The target was a MerR family DNA-binding transcriptional regulator from an unclassified Paenibacillus.

Target sequence: MDYRPKNLGEKYGLSASTLRNYEAKGLMPPADRSSNGYRMFTERHEAYLACIQAMAPAFGMDVTSEVMHCLGRNELDDAMWIVRD

Starting nanobody, numbered sequentially: QVQLQESGGGLVQSGGSLRLSCAASRNISSFLHVGWYRQAPGNQRELVASINIGGITNYVDSVKGRFTISRDIAENTVYLQMNSLNPEDTAVYYCKGYILVRGRLVDYWGKGTQVTVSS

Predicted complex (target, then binder):
């Protein structure tokens, strides 16, 4: 699958700038970088987008943003905690 | 402990069809995203198809038009219908699903199911 921002955005009906805005606002992790330095998303980024799209119509973006920030904080905590245990 | 379980694999002749299923071992929240992956001997595991909770699907070029991913929301089960199979489709097929668990985005792998396509 082609996880470049343009291709992922097209699949989800979002512009590349909307995806960058989501990254900047902390609603999803930053894109990875390819060996050539291009921004590349992953299946995990796609799961974050799916979460946003499932929640926003029902709860609005304010609540959705709060949940997504919680997910981001928990991932950082998990990475720092589990190093070996 | 949640485990994903694949079923529906087996031996089929070239041109045949199989339908794979992926379900959780117990009731869980709906999958946000599920992917089917395959791994042939000597190769890396590769994504084949995926579907998200909103119904958005993706396919690799080699399976477009032959494979269809779908989901049953009520059963929280994801299917991969594989038509027009050829020997290059021979692999172990795995599902991988993402769900929210207590404010965390958690992924689970299945154990895999063998698909063998004879000429």
């Amino acid at each position: 699958m082609d996880y470049r921002p343009k291709n992922l955005g097209e699949k989800y009906g979002l512009s590349a700038s909307t995806l960058r805005n989501y990254e900047a606002k902390g609603l999803m992790p930053p894109a990875d970088r390819s060996s050539n330095g291009y921004r590349m998303f992953t299946e995990r980024h796609e799961a974050y987008l799916a979460c946003i799209q499932a929640m926003a119509p029902a709860f609005g973006m304010d609540v959705t943003s709060e949940v997504m920030h919680c997910l981001g904080r928990n991932e950082l905590d998990d990475a720092m905690w589990i190093v070996r245990d | 402990q949640v485990q994903l379980q694949e079923s529906g694999g087996g031996l089929v002749q070239s041109g045949g069809s199989l339908r794979l299923s992926c379900a959780a071992s117990r009731n869980i929240s709906s999958f946000l995203h599920v992917g089917w992956y395959r791994q042939a001997p000597g190769n890396q595991r590769e994504l084949v198809a995926s579907i998200n909770i909103g119904g958005i699907t993706n396919y690799v070029d080699s399976v477009k038009g032959r494979f269809t991913i779908s989901r049953d929301i009520a059963e929280n089960t994801v299917y991969l219908q594989m038509n027009s199979l050829n020997p290059e489709d021979t692999a172990v097929y795995y599902c991988k699903g993402y769900i929210l668990v207590r404010g965390r985005l958690v992924d689970y792998w299945g154990k895999g199911t063998q698909v063998t396509v004879s000429s």

All structures and binding effects described here were computed rather than measured.

Predicted binding of the nanobody, given the mutations L32D, I53T and L105G, dropped sharply. In the starting design, CDR1 residue L32 lay against target C51, CDR2 residue I53 grazed target A50 and A54, and CDR3 residue L105 covered target R44, A47 and Y48. Each mutation removed nonpolar surface, but the variant could not be placed reliably, and none could be blamed individually.

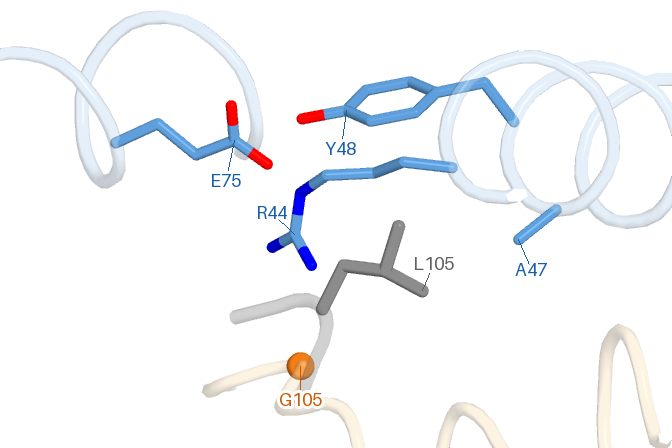
L105G, laid onto the earlier pose near target R44, A47 and Y48, with the old side chain gray, the new one orange and target residues blue. In every panel, a dashed line is a polar contact in that particular model; the text counts only contacts that most of the models share.

Predicted affinity following L32A alone turned out much lower, with no dependable binding mode. Alanine was probably too short to replace the leucine against target C51. The starting design remained the parent, the best design so far.

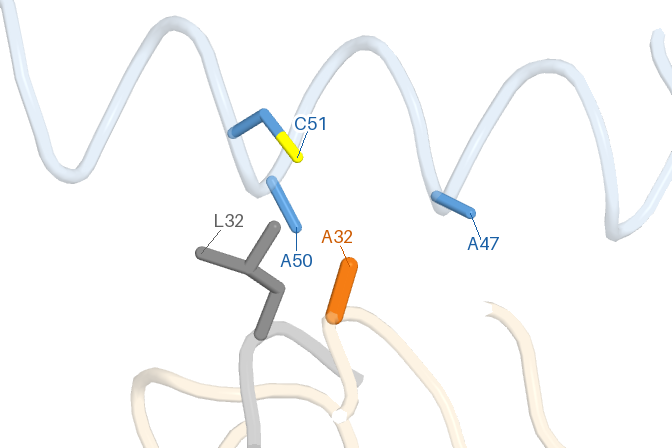
L32A beside target A47, A50 and C51.

The predicted effect of H33L was much stronger binding. In CDR1, histidine had hydrogen-bonded to target E46 and rested against E46 and A47. Leucine gave up the bond but kept both packing contacts and reached target E43, while binder N52 lost touch with target A50. Glutamate has a nonpolar stem beneath its charged tip, and covering such surface may have been worth more than the hydrogen bond. This variant became the parent.

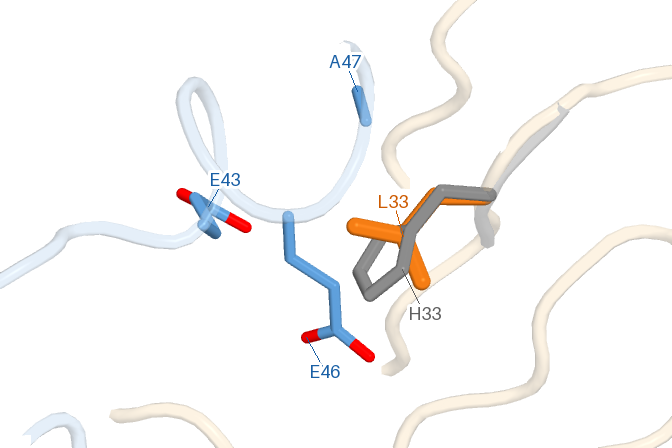
H33L beside target E43, E46 and A47.

Engineered into the new parent, the CDR2 mutations N52M, I53W and T57R greatly loosened predicted binding. Binder N52 had hydrogen-bonded to target Y12, I53 had skimmed target A50 and A54, and T57 had lightly met target K11. Added bulk, or an arginine near that lysine, may have been unfavorable, but the modelled complex was too uncertain to tell.

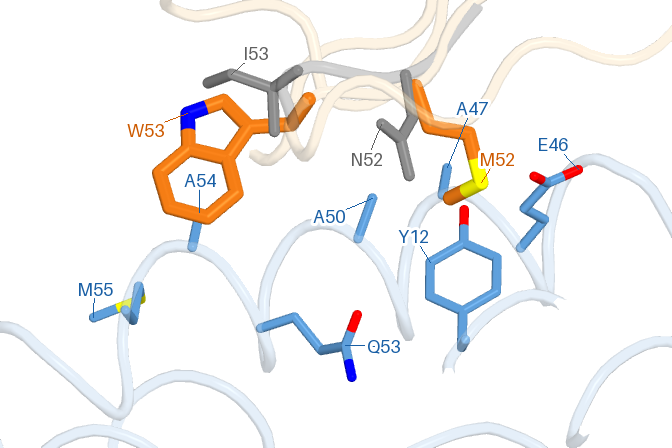
N52M and I53W, laid onto the earlier pose near target Y12, A50 and A54.

With Y98G, R102N and G103R in CDR3, predicted binding fell steeply, and no reliable pose emerged. The variant lacked the tyrosine ring that had lain across target E43, R44 and A47. It also lost the flexible glycine whose backbone bonded to target N74, a residue that binder R102 only brushed. Either loss could have mattered.

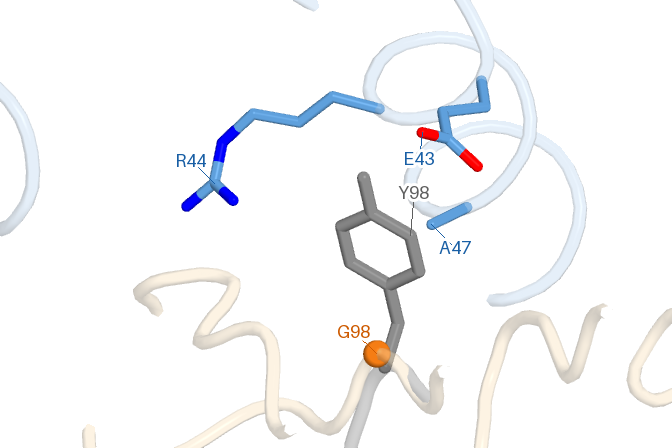
Y98G, laid onto the earlier pose near target E43, R44 and A47.

Computed affinity after L32K was far lower. Leucine had contacted target A50 and C51, whereas lysine retained only C51. Elsewhere, binder L47 gained contact with target Y3, but the salt bridge from binder D107 to target R44 disappeared. A charged group probably suited this nonpolar helical patch poorly.

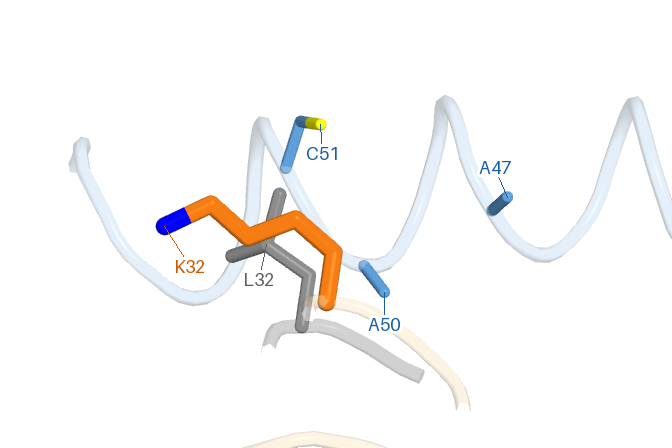
L32K beside target A47, A50 and C51.

The expected effect of L105S was much weaker binding, with no trustworthy placement on the target. Leucine had supplied a backbone hydrogen bond to target R44 and side-chain packing against R44, A47 and Y48. Serine could in principle make the same backbone bond, so the result pointed to the hydrophobic side chain.

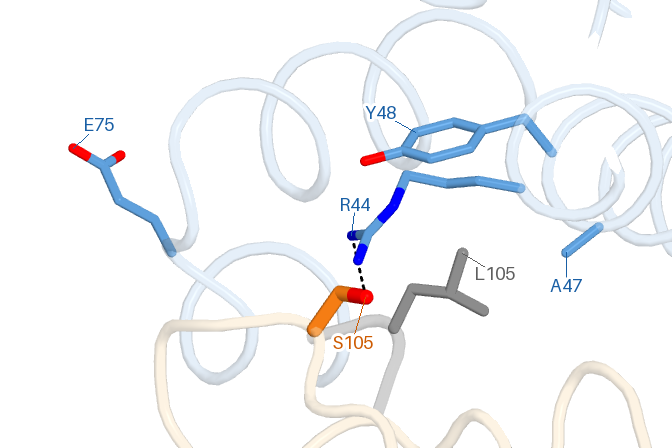
L105S beside target R44, A47 and Y48.

Introduced into CDR3 of the parent, L100F loosened predicted binding. Phenylalanine kept the leucine's contacts with target C51 and L71 and added Y48, while binder N52 and I53 gained contact with target A50. However, binder L33 left target A47, and binder G103 and R104 both disengaged from target N74. The larger ring seemed to gain its contact at the expense of neighboring ones.

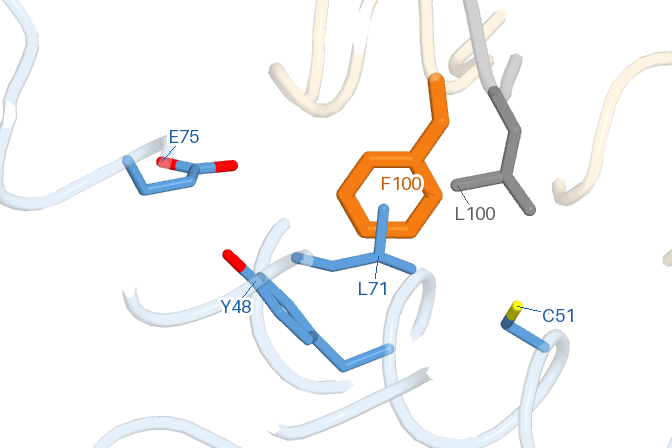
L100F beside target Y48, C51 and L71.

Modelled binding, given L32F, L33F and R102N, declined severely, and the pose was unresolved. The two leucines had lain along one target helix, L32 on A50 and C51 and L33 on E43, E46 and A47, while binder R102 was peripheral. Adjacent aromatic rings may have crowded this surface, although the variant did not separate the mutations.

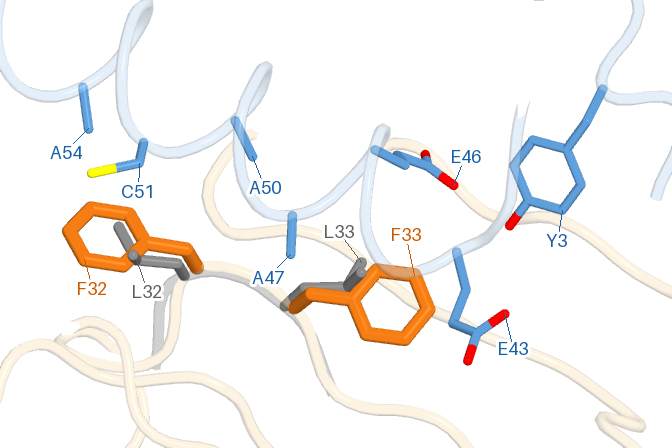
L32F and L33F near target E43, E46, A47, A50 and C51.

Predicted affinity following R102G turned out essentially unchanged, and the parent was retained. Arginine and glycine alike made only glancing contact with target N74, suggesting that this side chain contributed little.

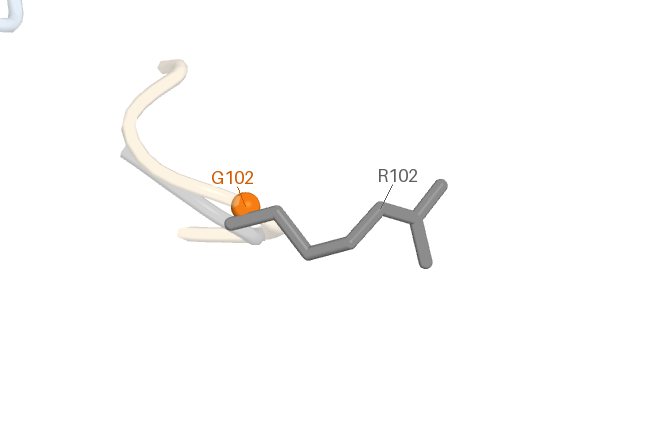
R102G, with no target residue close enough to be drawn.

The predicted effect of L32F alone was neither stronger nor weaker binding, so it was not kept. Phenylalanine held target A50 and C51 and extended to A54. Binder L47 gained contact with target Y3, while binder L105 lost its packing against target R44. Together with the alanine and lysine variants, this suggested that position 32 needed a sizable hydrophobic group. It also showed that L32F by itself did not explain the earlier result with L33F and R102N.

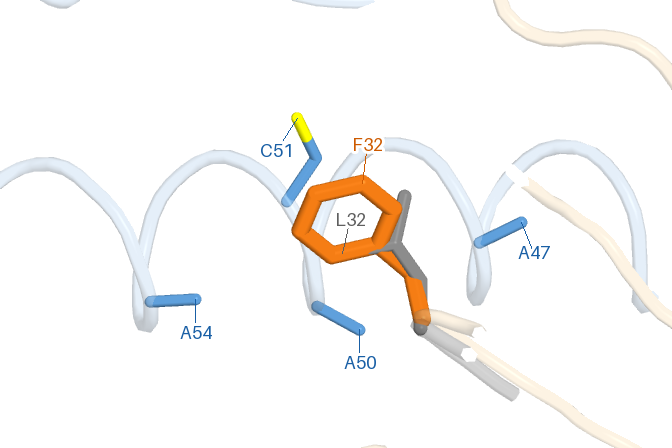
L32F beside target A47, A50, C51 and A54.

Engineered into CDR2 of the parent, N58S tightened predicted binding. Serine preserved the asparagine's contact with target M1 and added a hydrogen bond to target K11. Binder S50 also bonded to K11, and binder N52 settled against target Y12. The shorter side chain may have let the lysine sit between two hydroxyl groups. This variant, carrying H33L and N58S, became the parent.

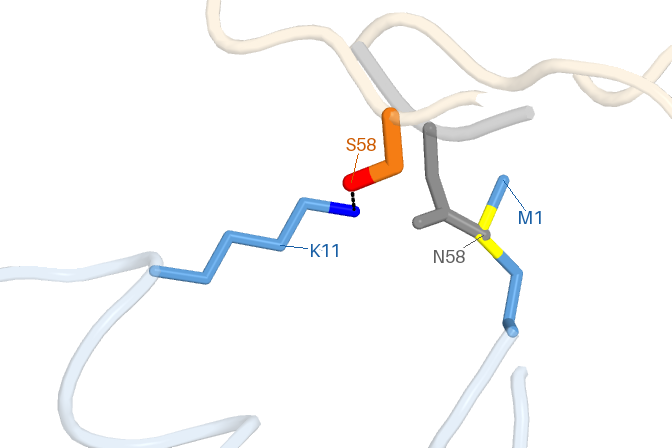
N58S beside target M1 and K11.

Predicted binding with L105H dropped markedly, leaving no credible pose. Histidine offered more bulk than serine, yet it too failed to replace leucine against target R44, A47 and Y48. Size alone therefore seemed insufficient, and nonpolar character or shape probably mattered.

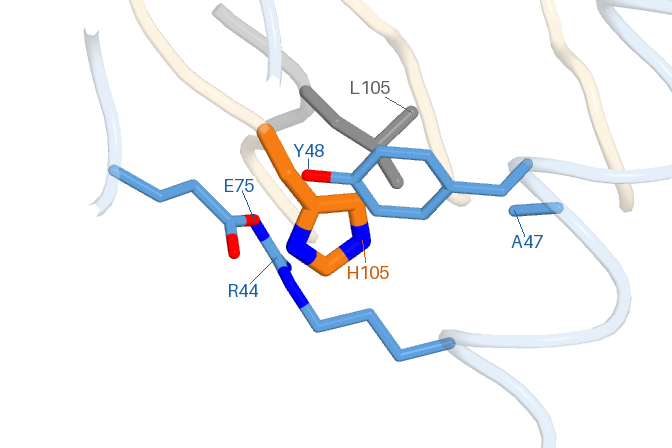
L105H, laid onto the earlier pose near target R44, A47 and Y48.

Computed affinity following N52S, L100I and V106L turned out higher. Binder S52 lost the asparagine's hydrogen bond to target Y12 and only grazed Y12 and A50. I100 stayed against target L71, and position 106 had no stable target contact before or after. Binder L32, L47 and I53 gained packing with target A47, E43 and A50, respectively, while binder K96 lost its salt bridge to target E43. Closer packing may have outweighed the lost polar bonds, though no single mutation could be credited. All were carried forward in the new parent.

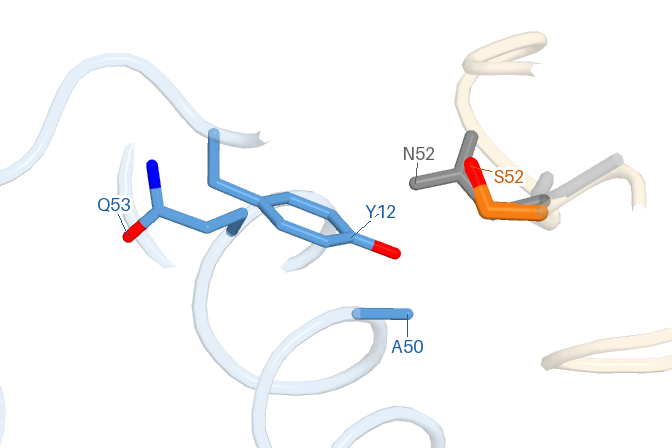
N52S beside target Y12 and A50.

The predicted effect of Y98K was far weaker binding. Tyrosine had spanned target E43, R44 and A47, but lysine touched only E43. Binder K96 regained its salt bridge to E43, yet binder L47 lost contact with that residue, and binder L105 lost both its hydrogen bond and its packing with target R44. The ring probably provided a broad surface that a flexible, charged chain could not.

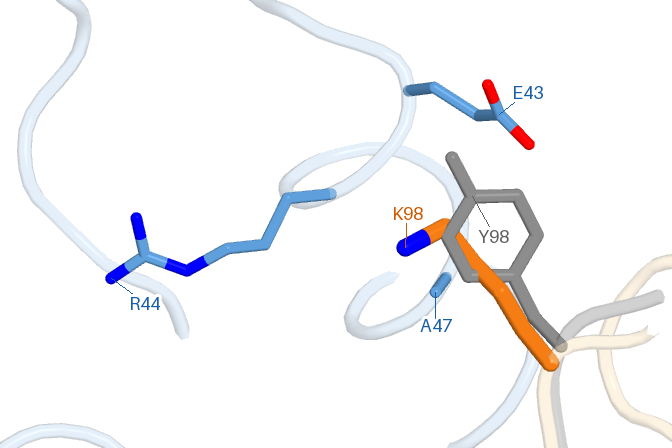
Y98K beside target E43, R44 and A47.

Built into the parent together, T57I, Y98L and R104K greatly loosened predicted binding, and the pose became uncertain. Binder T57 had only skimmed target K11, but R104 had lain against target N74 and D78 and formed a salt bridge with D78. Lysine kept the charge without arginine's flat, multiply bonding tip, and leucine lacked the ring at position 98. Either change was a plausible cause.

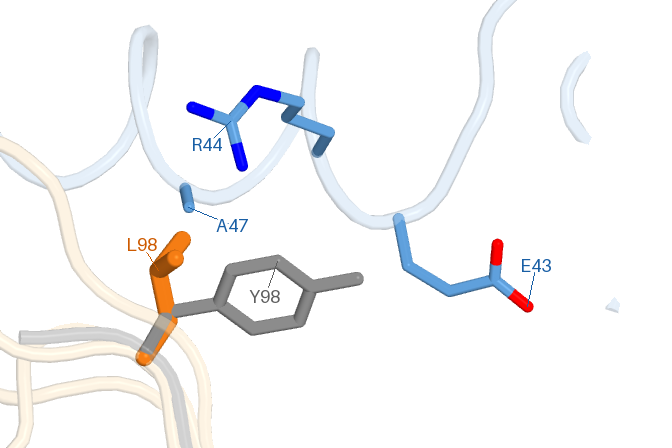
Y98L, laid onto the earlier pose near target E43, R44 and A47.

Predicted binding, given S50D, Y98H and R102K, dropped. Binder D50 turned the hydrogen bond to target K11 into a salt bridge, but brought its negative charge close to target E46. H98 kept target E43 and A47 and lost R44, while K102 merely brushed target L76 and D78. Binder S52 gained packing with target Y12, but contacts from binder L47, S58 and G103 to target E43, M1 and N74, respectively, were lost. Repulsion and the smaller ring may both have contributed, and the parent was retained.

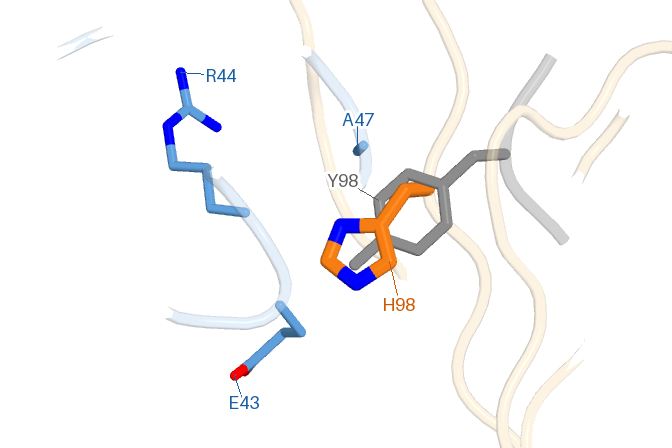
Y98H beside target E43, R44 and A47.

The best design carried H33L, N52S, N58S, L100I and V106L. It had a confidently modelled interface and was predicted to bind much more strongly than the starting nanobody.

Final sequence: QVQLQESGGGLVQSGGSLRLSCAASRNISSFLLVGWYRQAPGNQRELVASISIGGITSYVDSVKGRFTISRDIAENTVYLQMNSLNPEDTAVYYCKGYIIVRGRLLDYWGKGTQVTVSS

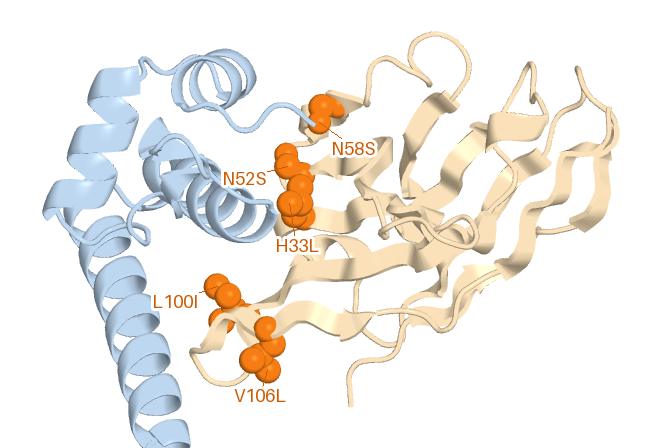
The final complex, with the target pale blue, the binder pale orange and the side chains that differ from the start as orange spheres.

Overall, the predictions favored hydrophobic coverage of the target helix running from E43 to C51. On the binder, this meant leucine or phenylalanine at 32, leucine at 33 and 105, and tyrosine at 98, with leucine or isoleucine at 100 facing target L71. Around this core, they favored serines at binder positions 50 and 58 to engage target K11. The best design also retained backbone bonds from binder G103 and L105 to target N74 and R44, and salt bridges from binder R104 and D107 to target D78 and R44, although these were not tested in isolation. Binder position 102 tolerated loss of its side chain.

The predictions disfavored alanine or lysine at binder position 32, polar residues at 105, phenylalanine at 100 and lysine at 98. Every other replacement of Y98, and an acidic residue near target E46, also fared poorly, though only in combination with other mutations.